The surface covered by this nanobody centred on a strand near the target's N terminus, where two arginines alternated with asparagine and leucine. It extended over the following glycine-proline loop, a second stretch of strand and a helical tryptophan. The target was a gamma-butyrobetaine hydroxylase-like N-terminal domain-containing protein from Gammaproteobacteria.

Target sequence: MNAPQAIRNLRGPGQLLLQWEDGEHSLSHTRLRGACPCSQCRAARLSGGISLVRDDVRVVQIESQGYGVQLVFSDGHERGIYPWAYLRDLVSK

Starting nanobody: DVQLVESGGGLVQPGGSLRLSCAASGFTFSNYDMSWFRQAPGKEREFIGAITWNGRTTYYADSEKGRFTISRDNSKNTLYLQMNSLRPEDTAVYYCAAEKVLLIRGLKYEYYWGQGTLVTVSS

All structures and binding changes were predicted by computer, and none was measured in the lab. Residues are numbered sequentially along each chain, without an antibody scheme. Each variant was made from the template, the best design so far, and replacements were carried forward only if the variant ranked higher.

The E99K variant's predicted grip on the target was far looser than before. In CDR3, E99 had rested against target L10 and R11 and hydrogen-bonded to the R11 backbone. With lysine, the nanobody could not be placed reliably, perhaps because a positive side chain could neither accept that bond nor suit an arginine neighbour.

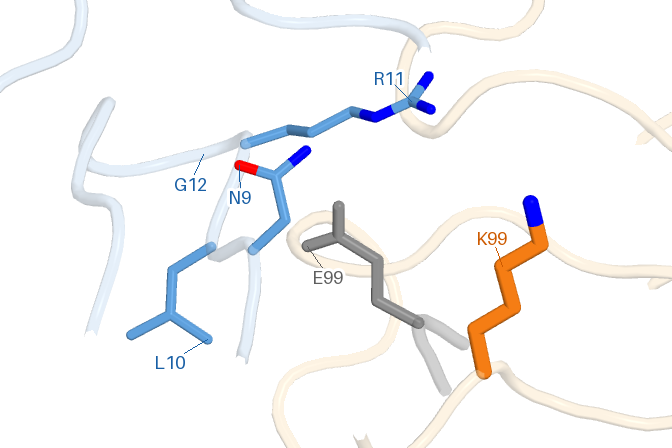
E99K is shown near target N9, L10, R11 and G12, with the old side chain gray, the new one orange and target residues blue. In every panel, a dashed line is a polar contact in that particular model; the discussion ignores those that don't recur across predictions.

V101Q seemed to enhance predicted affinity, and this variant became the template. In CDR3, valine had touched only target R8, whereas the longer glutamine also reached A6. Binder D33 and A50 gained packing against target R8 and P13, respectively, while binder Y109 lost target I62, so the benefit may not have been purely local.

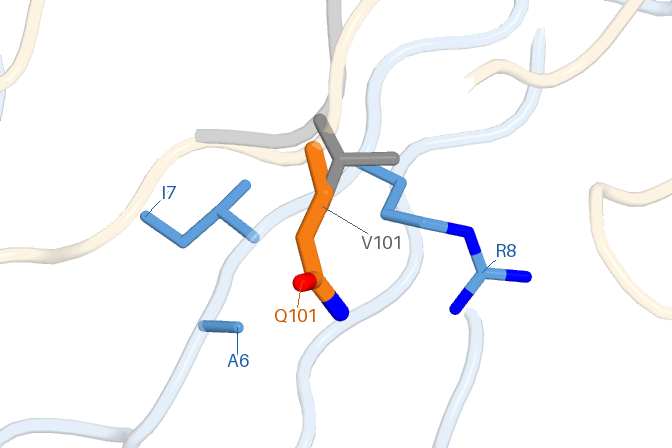
V101Q is shown beside target A6, I7 and R8.

The E99N variant's computed affinity decreased sharply. The shorter, neutral asparagine hydrogen-bonded to the backbone of target N9 instead of R11 and gave up the packing on L10 and R11. Polarity alone apparently could not stand in for glutamate's reach and charge.

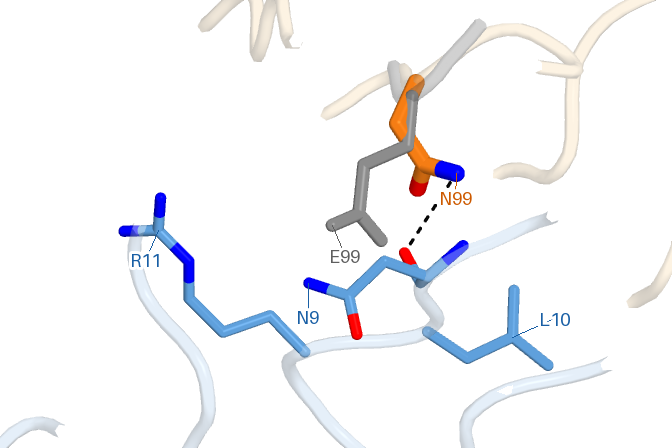
E99N is shown with target N9, L10 and R11.

In the Y109H variant, the modelled bond with the target was weaker than in the template. This CDR3 tyrosine had hydrogen-bonded to target N9 and R11 while also lying against V60 and Q61. Histidine still touched N9 and Q61 and bonded to the I62 backbone, but that apparently did not repay the loss of tyrosine's hydrogen bonds.

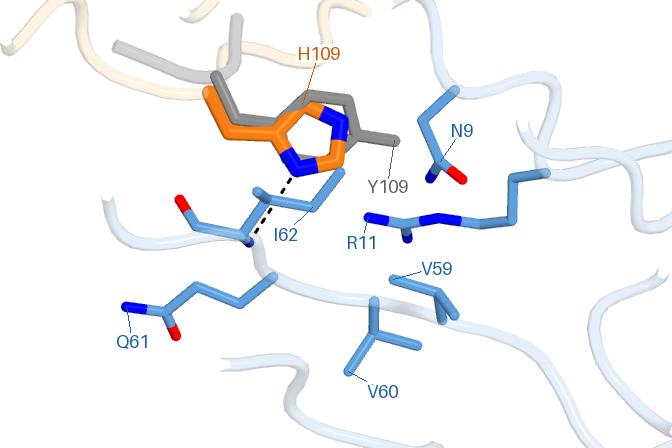
Y109H is shown among target N9, R11, V60, Q61 and I62.

For Y59M with L102N, the predicted verdict was strongly detrimental. Y59 in CDR2 had covered target L10 and P13, while L102 in CDR3 had touched target I7 and I62 and paired backbones with I7. No dependable binding arrangement emerged, and this variant alone could not apportion the blame.

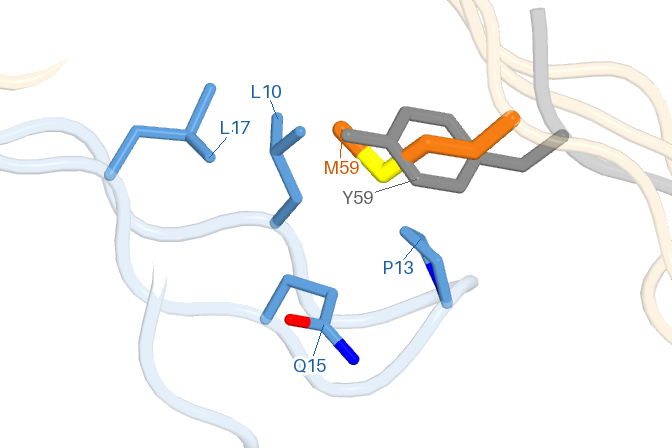
Y59M, one of the paired replacements, is shown near target L10, P13, Q15 and L17.

With Y59M alone, the computed grip was looser than the template's. Methionine still met target L10 and P13, but binder D33 and A50 lost their packing against target R8 and P13. A rigid ring may have supported this patch better than a flexible chain. The milder decline suggested that L102N had added to the previous loss.

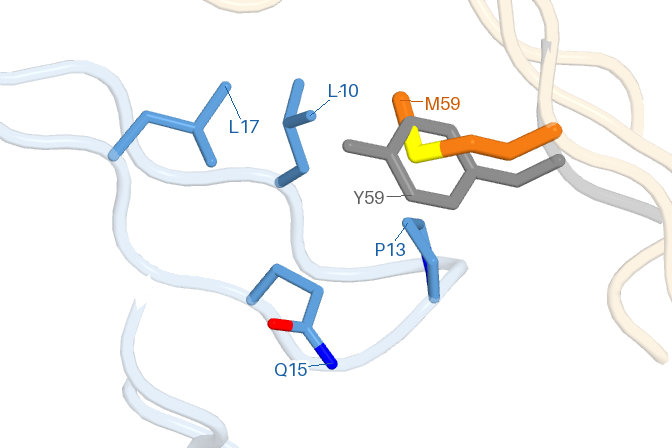
Y59M is shown with target L10, P13, Q15 and L17.

Y109R seemed to diminish predicted affinity greatly. Tyrosine had bridged the target's N9 and Q61 strands, whereas arginine yielded no trustworthy complex. Losing the ring and bringing a positive charge near target R11 were both plausible causes.

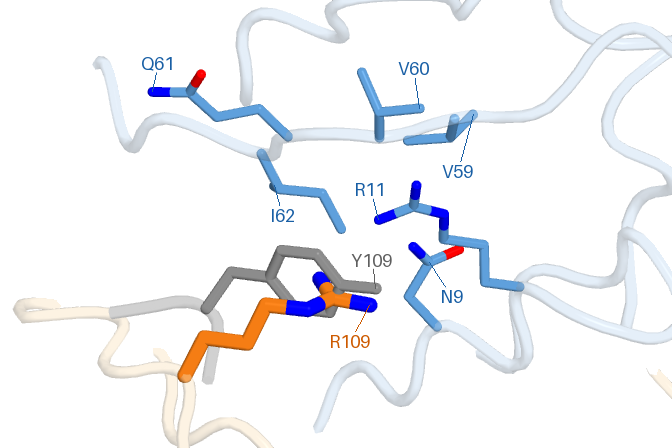
Y109R is shown among target N9, R11, V60, Q61 and I62.

The E99L variant's expected affinity fell steeply, and its position on the target was uncertain. Leucine offered bulk for packing against target L10 but no side-chain oxygen for the R11 backbone, again pointing to a need for glutamate's acidic tip.

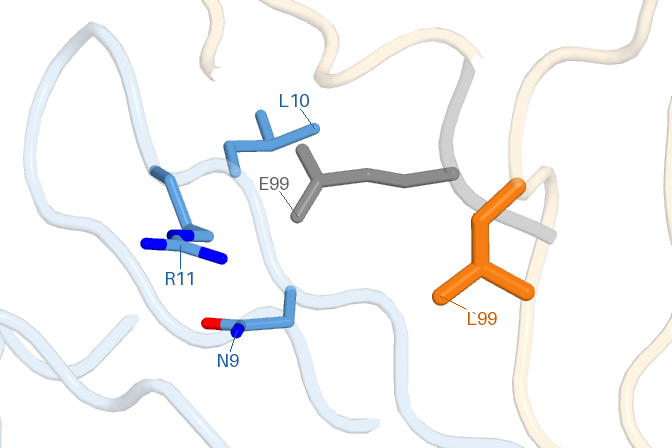
E99L is shown beside target N9, L10 and R11.

In the Y111N variant, predicted binding was weaker than in the template. The CDR3 tyrosine had leaned on target R11, which asparagine only grazed. Binder E99 also lost its packing on R11, and binder L107 slipped from target I62 and S64. A broad ring against the arginine may have steadied the rest of the loop.

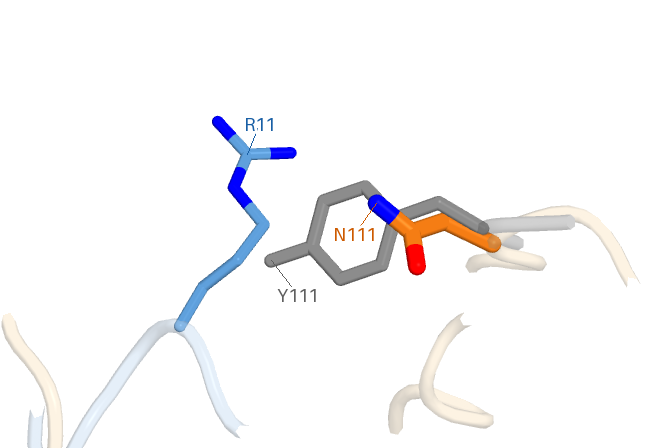
Y111N is shown next to target R11.

The computed verdict on W53D with L102Y was detrimental. In CDR2, aspartate exchanged tryptophan's packing on target R8 for a salt bridge. Y102 kept the backbone hydrogen bond to target I7 but lost leucine's packing on I7 and I62, and binder Q101 left target A6. The new charge pair apparently did not offset the lost packing, though neither replacement was isolated.

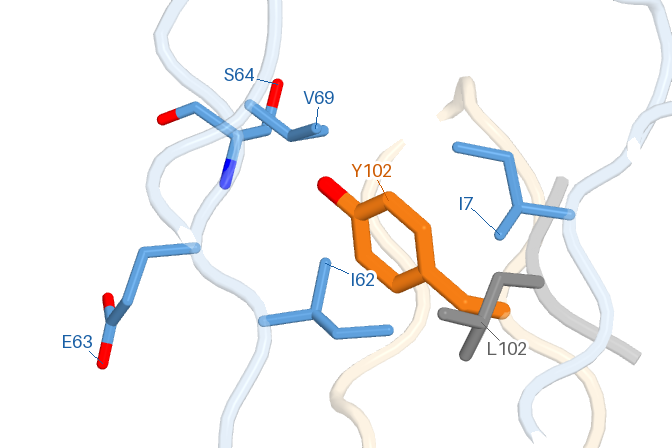
L102Y, one of the paired replacements, is shown with target I7, I62, S64 and V69.

The Y111F variant's modelled grip was tighter than before, making it the new template. Phenylalanine lay against target R11 as tyrosine had, suggesting that the ring mattered and the hydroxyl was dispensable. The contacts did not explain the gain: elsewhere, binder D33 and Y109 merely lost packing on target R8 and R11, respectively.

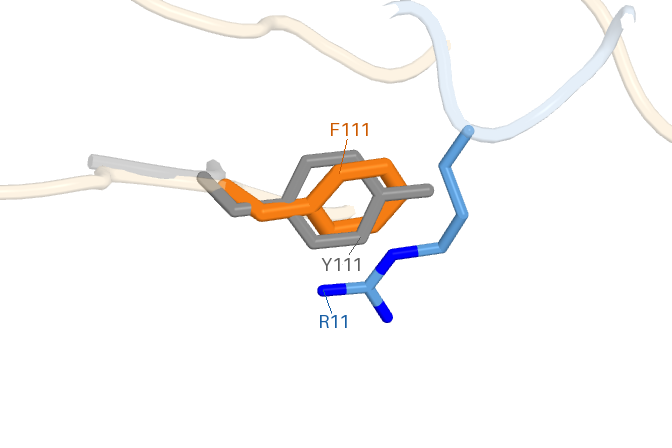
Y111F is shown next to target R11.

Q101V with F111D seemed to diminish computed affinity. Valine retained target R8 but not A6, and aspartate formed a salt bridge with target R11 in place of the ring's packing. The nanobody shifted, gaining hydrogen bonds from its N31 and K100 backbones to target R8 and N9, while its E99 lost hold of R11. That disruption may have outweighed the new bonds.

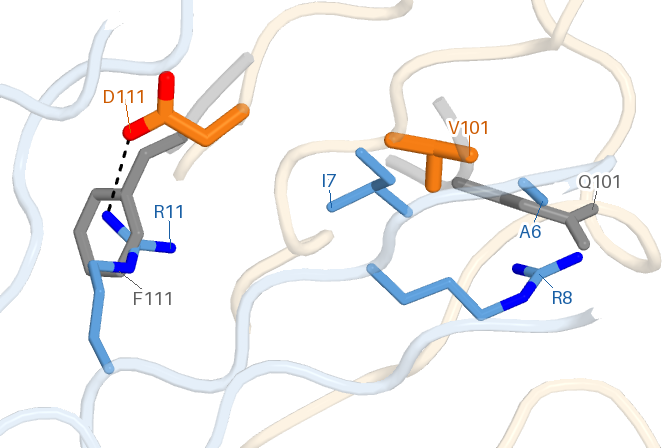
Q101V and F111D are shown with target A6, I7, R8 and R11.

With W53Q and E99S together, predicted affinity decreased greatly. Glutamine scarcely reached target R8, and serine, like asparagine earlier, bonded to the backbone of target N9 instead of R11. Binder E44 also came near the similarly charged target D56. The result matched the other losses of E99, although W53Q could have contributed.

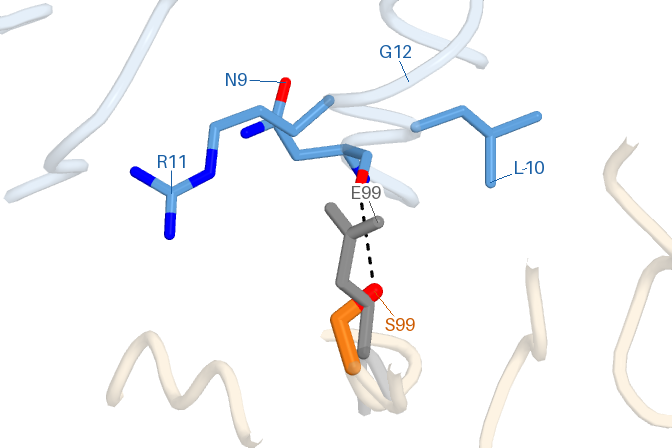
E99S, one of the paired replacements, is shown near target N9, L10, R11 and G12.

In the I104Y variant, the modelled bond was about as strong as in the template, which was retained. This CDR3 isoleucine had nestled against target P4, I7 and W84. Tyrosine instead touched target A3 and formed a backbone-to-backbone hydrogen bond with Q5, apparently an even trade.

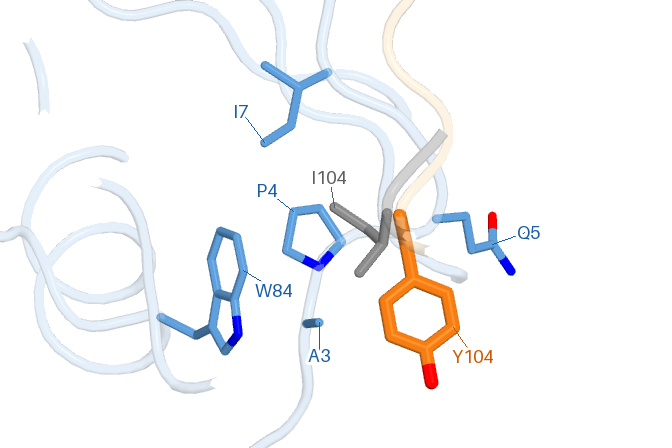
I104Y is shown among target A3, P4, Q5, I7 and W84.

For T52S with Q101V, the predicted verdict was beneficial, and both entered the template. In CDR2, serine only brushed target R8, as threonine had, while valine kept R8 and gave up A6. Binder I104 gained a backbone bond with target Q5 and binder L107 reached target W84, although I104 lost target I7 and binder A50 lost target P13. CDR3 may have settled more favorably, but neither replacement could be credited alone, particularly as glutamine had earlier outranked valine.

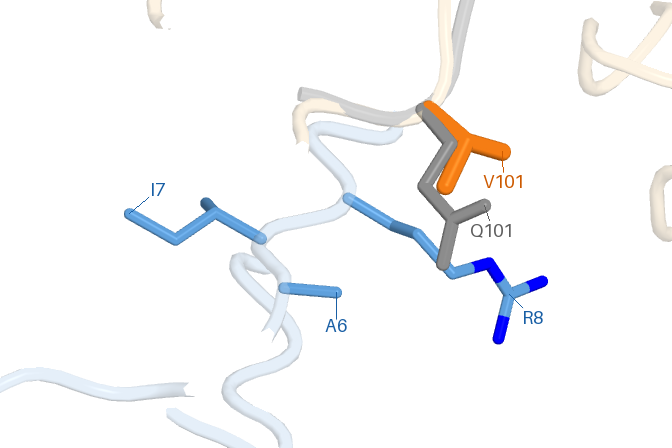
Q101V, one of the paired replacements, is shown beside target A6, I7 and R8.

With D33W and W53Y, the expected grip was far looser than before. Tryptophan in CDR1 preserved contact with target L10 but removed the salt bridge to R8, which Y53 hardly reached. Binder I104 also lost target A3 and Q5, and binder L107 lost target W84. Stripping R8 of both its acidic and its aromatic partner was a likely cause.

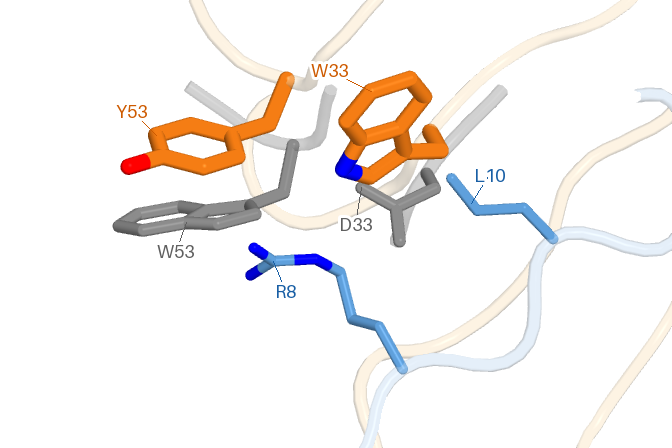
D33W and W53Y are shown with target R8 and L10.

K100I seemed to leave predicted affinity intact and was not carried forward. The CDR3 lysine had made no consistent target contact, and isoleucine only skimmed target I7. Binder E99 gained packing and a hydrogen bond with target N9, without evident benefit.

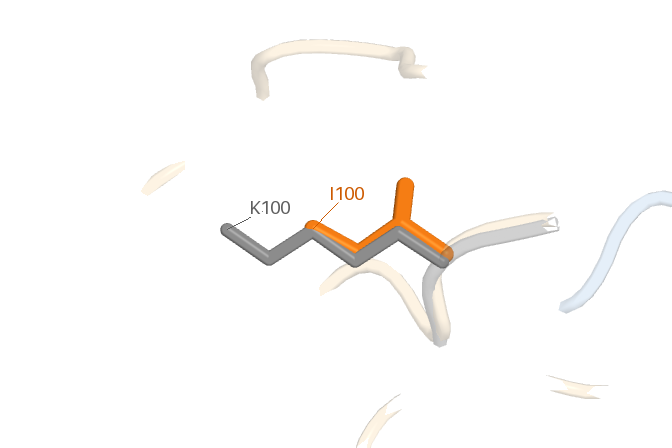
K100I is shown with no target residue close enough to be drawn.

The best design overall was the variant made by T52S with Q101V, which ranked far above the start and had a confidently predicted interface. Because position 101 had returned to valine, it differed from the start only by T52S and Y111F.

Final nanobody: DVQLVESGGGLVQPGGSLRLSCAASGFTFSNYDMSWFRQAPGKEREFIGAISWNGRTTYYADSEKGRFTISRDNSKNTLYLQMNSLRPEDTAVYYCAAEKVLLIRGLKYEFYWGQGTLVTVSS

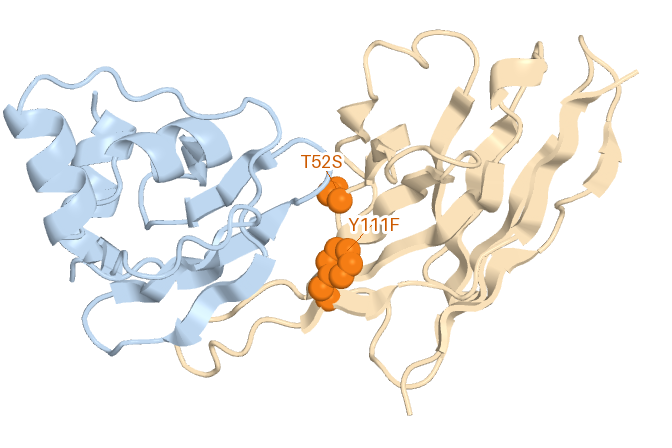
The final complex is shown with the target pale blue, the binder pale orange and the T52S and Y111F side chains as orange spheres.

The predictions favored a binder that gave each of the target's R8 and R11 an acidic and an aromatic neighbour: D33 and W53 for R8, and E99 and F111 for R11. The case for glutamate at 99, bonded to the R11 backbone, was the clearest, whereas D33 and W53 were changed only in paired replacements. Also favored were tyrosine at 109 to hydrogen-bond with target N9 and R11, tyrosine at 59 over target L10 and P13, and probably leucine at 102 against target I7. Binder positions 100, 101 and 104 allowed some variation. The changes to avoid were positive charges at 99 or 109, neutral substitutes for E99, and small polar side chains in place of interface rings. Even where such a replacement made a new salt bridge, the variant carrying it was predicted to bind less well.